# Editing a minibinder against a bacterial DUF6883 protein

A single phenylalanine stands out at this site, on a strand it shares with threonines, an isoleucine and a valine. The target is a bacterial DUF6883 domain-containing protein, and the binder is a 71-residue minibinder. Every structure and every verdict on binding here comes from computation, not experiment.

Target sequence: MNAEHAVIDPKKLAAYALDSTHPTGGHKARVFESALGYNPTNADVLAARIQEGVLSAPAKVLQANNYGQTMAVDMPILGVNGETAIVRTGWMYETDALVPRLTTIFVK

Starting binder: NKSELEKLLEKHGELIDDGLEKILKRYSKLSKKDQKKFLKKVEKIYEKAKKAGEEMFFSEAVYAVYHEMFQ

Here is the predicted structure of the unmutated complex.
């Protein structure tokens, strides 16, 4: 997977993965904060660490069919609290797409 | 002898990795009442995301409930 073309936007990360009030993403936001100390005020730090990890960690195909592939990139992320956890980024590489689309980010 | 959680992971086409195996072991030690509670929480997260048009992996919902209940 050529993930360096799929830039991780800190604003999207803060709005979805780090906003504990998000109706469908709030559970992952609570884990990011409790496990690693990330929240909306330091979303840019998390985004930078994830971007580096996506560039250096191998992609793992989770599912593949005639319509596309779902993939994961699992990476160790150092928290601002000094702890480390494995973070999964989930991706959809649709059959005719040139670049994979980030579908989710969460602590494993 | 596959648990209900393992059957659901397979139904959704999820590959069982080391993290999910640890969750399955912990799940198997729960009472039947708490197993049902675990699965109900998983379904709630997954179905809410699906209704909102989000592409959530079923395993993501499983990890979320695991973190809520055991970490």
């Amino acid at each position: 997977m050529n993930a360096e073309h799929a830039v991780i936007d800190p604003k999207k990360l803060a709005a979805y993965a780090l906003d504990s009030t998000h109706p469908t993403g709030g559970h992952k936001a609570r884990v990011f904060e409790s496990a690693l100390g990330y929240n909306p005020t330091n979303a840019d730090v998390l985004a930078a660490r994830i971007q580096e990890g996506v560039l250096s960690a191998p992609a793992k195909v989770l599912q593949a069919n005639n319509y596309g592939q779902t993939m994961a990139v699992d990476m160790p992320i150092l928290g601002v609290n000094g702890e480390t956890a494995i973070v999964r980024t989930g991706w959809m590489y649709e059959t005719d797409a040139l670049v994979p689309r980030l579908t989710t980010i969460f602590v494993k | 002898n596959k648990s209900e959680l393992e059957k659901l992971l397979e139904k959704h086409g999820e590959l069982i990795d080391d993290g999910l195996e640890k969750i399955l072991k912990r799940y198997s030690k729960l009472s039947k009442k708490d197993q049902k509670k675990f699965l109900k929480k998983v379904e709630k997260i997954y179905e809410k995301a699906k209704k909102a048009g989000e592409e959530m992996f079923f395993s993501e919902a499983v990890y979320a409930v695991y973190h809520e209940m055991f970490q």

Each mutant is made from the current lead and compared with it. The first lead is the starting binder, which the model cannot place reliably on the target.

## The binder's last helix and the loop before it

Q: What does E54M, in the binder's loop before helix 4, do?

A: It is predicted to be damaging, so it is dropped. The edit swaps a carboxylate for a nonpolar side chain, but neither version docks reliably, so contacts cannot explain the result.

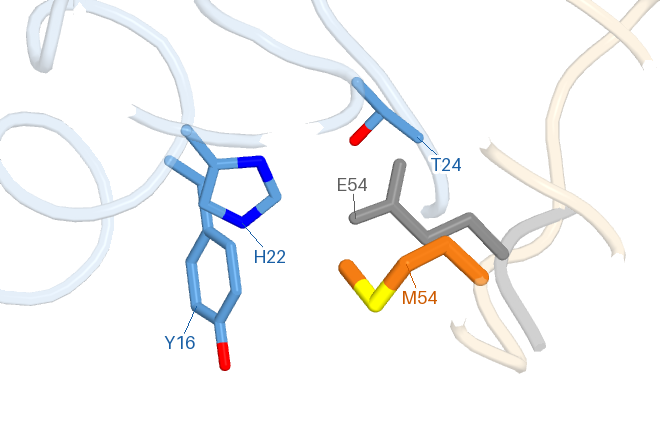
E54M near target Tyr16, His22 and Thr24, with the old side chain gray, the new one orange and target residues blue. Here and below, any dashes link polar atoms that lie close in one sampled model; only those that persist from model to model count as bonds in the text.

Q: What about E60Y with Y63D, both in helix 4?

A: This mutant scores about level with the current lead and is not kept. The acid and the aromatic ring effectively trade places, and the placement stays uncertain. A tie between two unsettled models says little about either position.

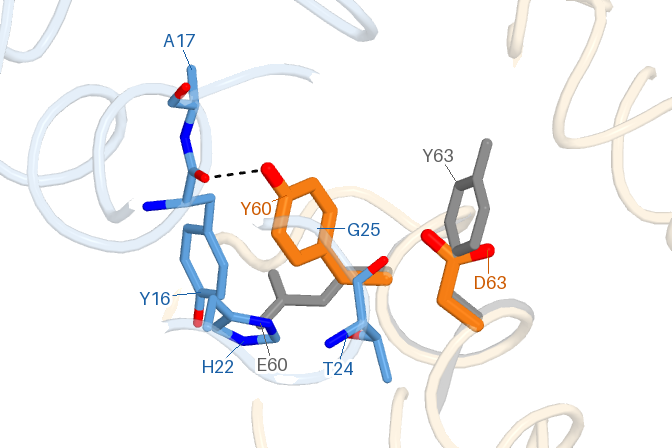
E60Y and Y63D near target Tyr16, His22 and Thr24, with the old binder laid onto the new pose.

Q: How does H67Y, further along helix 4, fare?

A: By the model, it is less likely to bind, and His67 stays. Tyrosine is larger and lacks histidine's ring nitrogens, but there is still no dependable complex from which to read a cause.

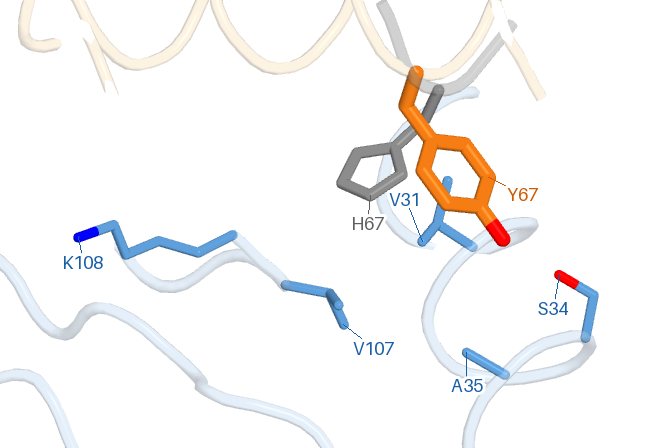
H67Y near target Val31, Val107 and Lys108.

Q: What happens with F57W, in the same loop as Glu54?

A: It is predicted to strengthen binding greatly and becomes the current lead. The binder now has a well-defined position, with Trp57 resting against target Leu62, Gly90 and Thr104. Glycine has no side chain, so it can leave a hollow on a strand's surface. The broader indole ring probably fills that space better than phenylalanine and anchors the binder.

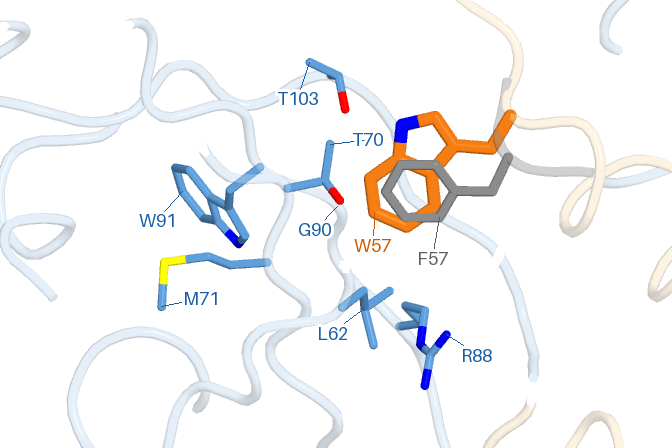
F57W near target Leu62, Gly90 and Thr103.

## Around target Tyr16 and Thr24

Q: With Trp57 in place, what do A52N in helix 3 and E54M do together?

A: The pair is expected to reduce affinity and is discarded. Binder Ala52 only grazes target Thr24, whereas Asn52 sits against it, and binder Glu55 gains contact with target Thr103. Met54 still touches target Tyr16 and Thr24 but cannot make Glu54's hydrogen bonds to them. Losing those bonds is a plausible cost, and E54M also scores lower alone in the starting binder, though the two edits are not separated here.

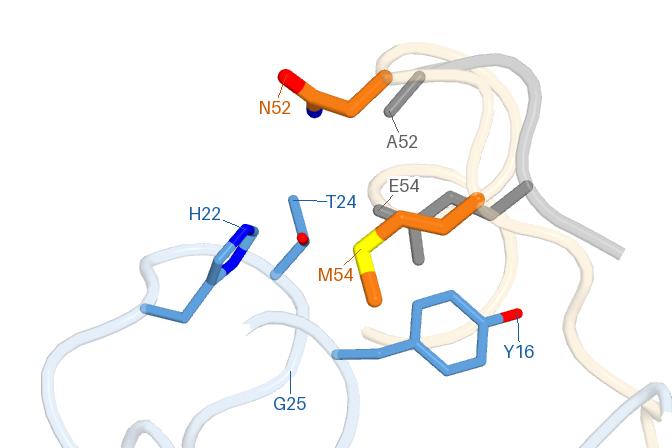
E54M and A52N near target Tyr16, His22 and Thr24.

Q: What is the effect of A49E, also in helix 3?

A: It scores below the current lead, so Ala49 remains. The alanine merely brushes target Thr24, while Glu49 lies against Thr24 and Tyr16 and hydrogen-bonds to the latter. Other contacts appear, including a salt bridge from binder Glu54 to target Lys12. However, binder Leu15, Asp17 and Lys48 lose contacts with target Leu62, Lys60 and Pro23, respectively. The longer side chain may shift the binder, giving up more than it gains.

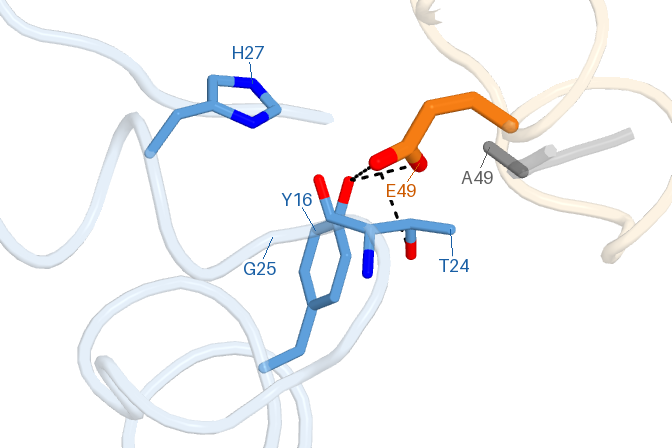
A49E near target Tyr16, Thr24 and His27.

## The target's strands and the helix beside them

Q: What follows from L15R, in an earlier binder loop, with Y63L in helix 4?

A: Predicted binding weakens, and neither edit is kept. Arg15 trades leucine's nonpolar contact with target Leu62 for a hydrogen bond to the backbone of target Val61. Leu63 still meets target Phe106 but, unlike tyrosine, misses Lys108. Despite new contacts at target Thr24 and Thr103, binder Asp17 and Asp18 lose their salt bridges to target Lys60 and Lys108. Either edit could be responsible.

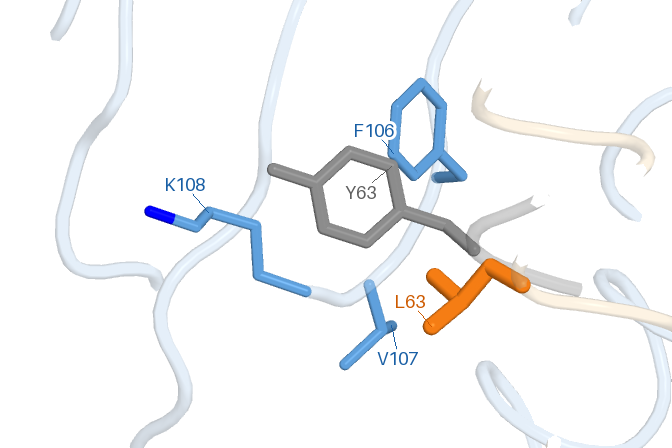
Y63L near target Phe106, Val107 and Lys108.

Q: How does the binder respond to L15W with E60M?

A: This mutant is predicted to be severely damaging and is set aside. The model can no longer settle on a complex. In the current lead, Leu15 touches target Leu62, while Glu60 forms a salt bridge with target Lys28, hydrogen-bonds to Thr104 and lies against Thr104 and Phe106. Methionine cannot replace that charge, and tryptophan may crowd position 15, but the blame cannot be divided.

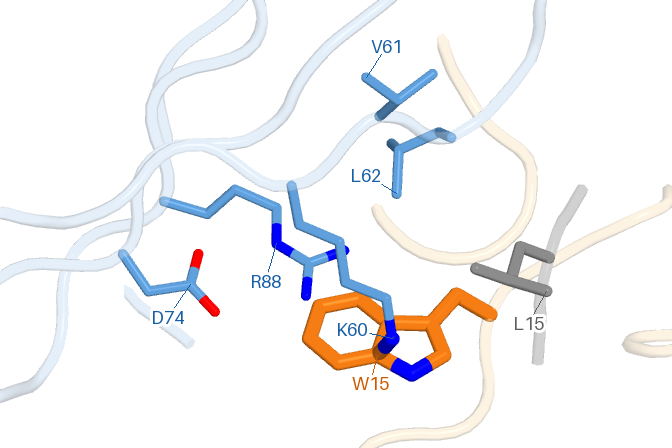
L15W near target Lys60, Leu62 and Arg88.

Q: What about K48D in helix 3 with S59E in helix 4?

A: Together they are expected to enhance affinity, and both enter the current lead. Ser59 has no lasting contact, whereas Glu59 reaches target Phe106 and Arg88, forming a salt bridge with the arginine. Binder Trp57 also gains contact with target Ala72 and Arg88.

Asp48 gives up lysine's hydrogen bond to the backbone of target Pro23 and only skims Thr24. Binder Leu15 and Asp18 also lose their links to target Leu62 and Lys108. The new charge pair is an appealing explanation, but neither edit is tested alone.

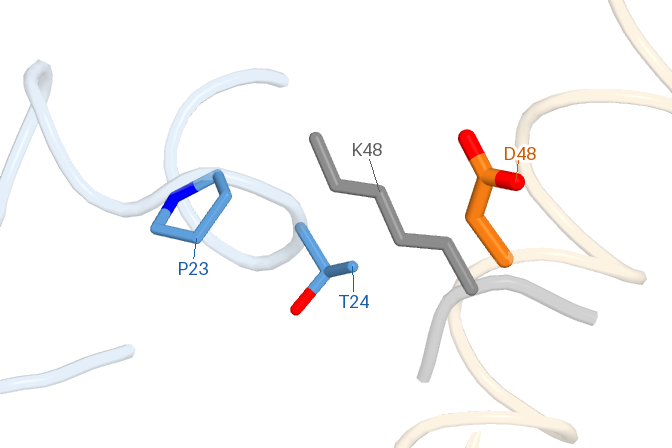
K48D near target Pro23 and Thr24.

Q: What does A64I, in helix 4, do?

A: By the model it is more likely to bind, and it is carried forward as the current lead. Ala64 scarcely reaches target His27, while Ile64 nestles against both His27 and Lys28. A branched hydrocarbon can cover a histidine ring and the nonpolar stem of a lysine. That probably outweighs binder Glu60's looser packing against target Thr104, to which it still hydrogen-bonds.

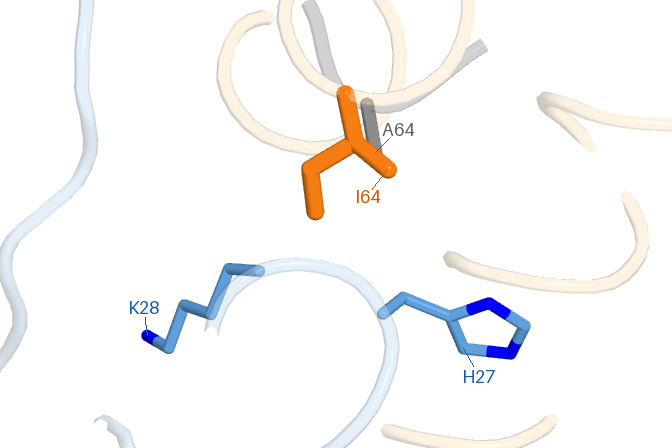
A64I near target His27 and Lys28.

Q: How does E60R fare?

A: It scores far below the current lead, with no reliable placement, and is rejected. Arginine puts a positive charge where binder Glu60 pairs with target Lys28. Repulsion may contribute, along with the loss of the salt bridge and of the carboxylate that hydrogen-bonds to target Thr104.

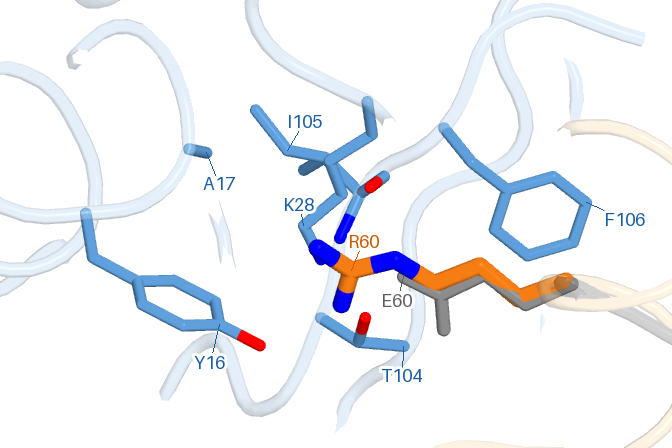
E60R near target Lys28, Thr104 and Phe106, with the mutant laid onto the earlier design's pose.

## Along binder helices 3 and 4

Q: What comes of A52K?

A: It is predicted to be tolerated, with no clear gain, so the current lead stands. Lys52 only brushes target Pro23 and Thr24, much as alanine brushes Thr24, suggesting a position at the rim. Changes elsewhere seem to balance: binder Asp17 gains a salt bridge to target Lys60, for instance, while Trp57 loses contact with target Ala72 and Arg88.

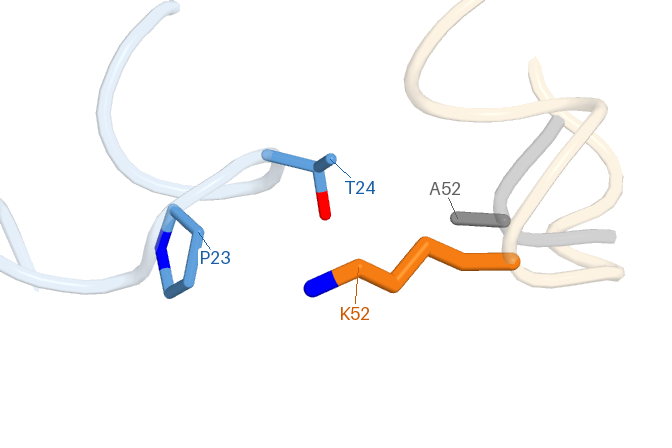
A52K near target Pro23 and Thr24.

Q: What do Y63T and E68K, both in helix 4, do together?

A: They are expected to reduce affinity sharply and are not kept. The docking becomes uncertain. Threonine is probably too short to span target Phe106 and Lys108 as Tyr63 does, and lysine reverses the charge of Glu68, which hydrogen-bonds to target His27. Either change could matter.

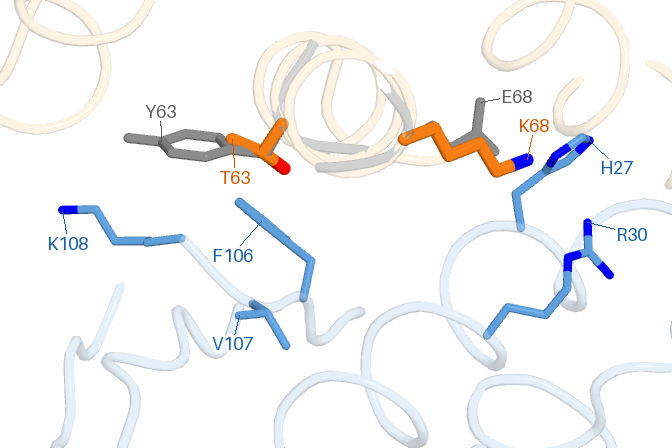
Y63T and E68K near target His27, Phe106 and Lys108, with the mutant laid onto the earlier design's pose.

Q: And E60W?

A: The model finds it much less likely to bind and cannot place it reliably, so Glu60 stays. Tryptophan could in principle stack with target Phe106, but it is bulky and has no charge to pair with Lys28. Every mutant replacing Glu60 in a docked lead loses its placement, which suggests that the acid itself matters. The earlier tie involving E60Y comes from a binder with no settled position to lose.

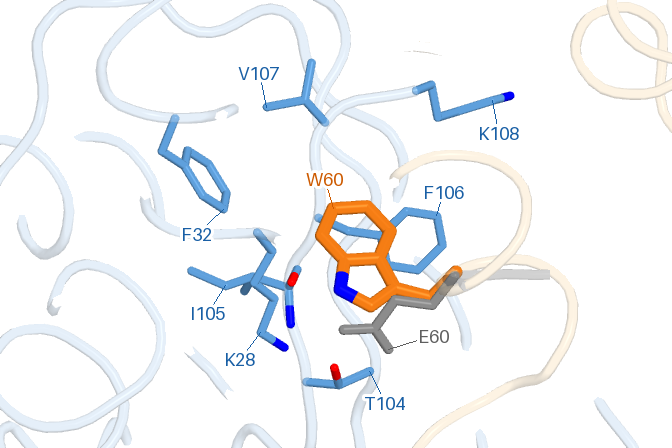
E60W near target Lys28, Thr104 and Phe106, with the mutant laid onto the earlier design's pose.

Q: What is the result of A49R with E68D?

A: The pair is predicted to weaken binding greatly and is dropped. Arg49 hydrogen-bonds to target Tyr16 and touches Thr24, but brings its positive charge close to target Lys28. The shorter Asp68 loses glutamate's hydrogen bond to target His27. Binder Trp57 gains target Thr70 while losing Ala72, Arg88 and Phe106. Long side chains of either charge at position 49 thus accompany lower scores, perhaps by displacing the binder, though E68D may share the blame here.

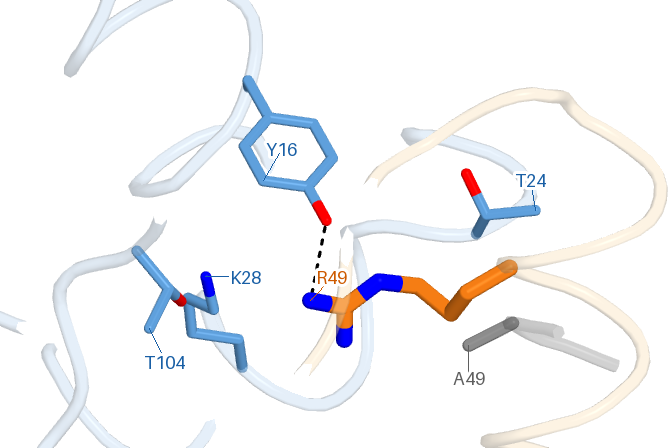
A49R near target Tyr16, Thr24 and Lys28.

Q: What about E54Q with H67Y?

A: This mutant scores far below the current lead, has no trustworthy placement and is not adopted. Glutamine resembles Glu54 in shape but lacks its charge, which may weaken the hydrogen bonds to target Tyr16 and Thr24. Tyrosine replaces His67, which touches target Val31 and hydrogen-bonds to the backbone of Val107 and Lys108. H67Y also scores lower alone in the starting binder, but its share of this loss is unknown.

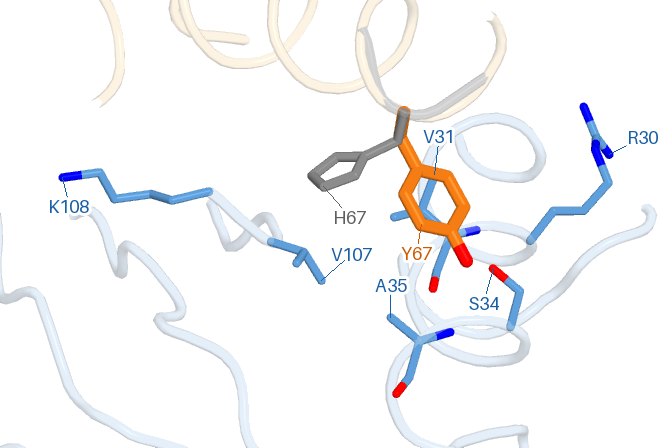
H67Y near target Val31, Val107 and Lys108, with the mutant laid onto the earlier design's pose.

## The whole interface

The best design carries K48D, F57W, S59E and A64I. It scores far above the starting binder, and its interface is predicted with confidence.

Final binder: NKSELEKLLEKHGELIDDGLEKILKRYSKLSKKDQKKFLKKVEKIYEDAKKAGEEMWFEEAVYIVYHEMFQ

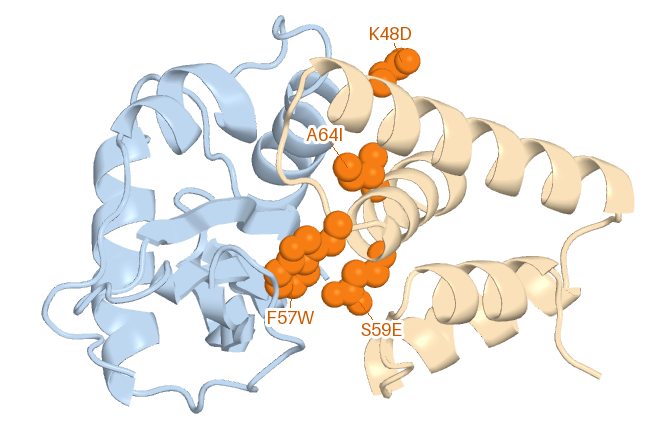
The final complex, with the target pale blue, the binder pale orange and side chains that differ from the start as orange spheres.

The predictions favor a broad aromatic anchor at binder position 57, where tryptophan covers target Leu62, Ala72, Arg88, Gly90, Thr104 and Phe106. They also favor a branched nonpolar side chain at position 64, against target His27 and Lys28, and glutamate at position 60, facing target Lys28 and Thr104.

More acids meet the target's positive charges in the model: Glu59 pairs with Arg88, Glu55 with Lys12 and Arg101, and Asp17 with Arg88 and Lys108. The last two are never edited, and Glu59 arrives only alongside Asp48. Evidence drawn largely from paired edits also supports keeping binder Glu54 for target Tyr16 and Thr24, Tyr63 for Phe106 and Lys108, His67 for the backbone at the target's end, and Glu68 for His27.

The predictions argue against long charged side chains at binder position 49, positive charge near target Lys28, and above all the loss of binder Glu60. An added hydrogen bond is not enough if the modelled contacts elsewhere slip to make room for it.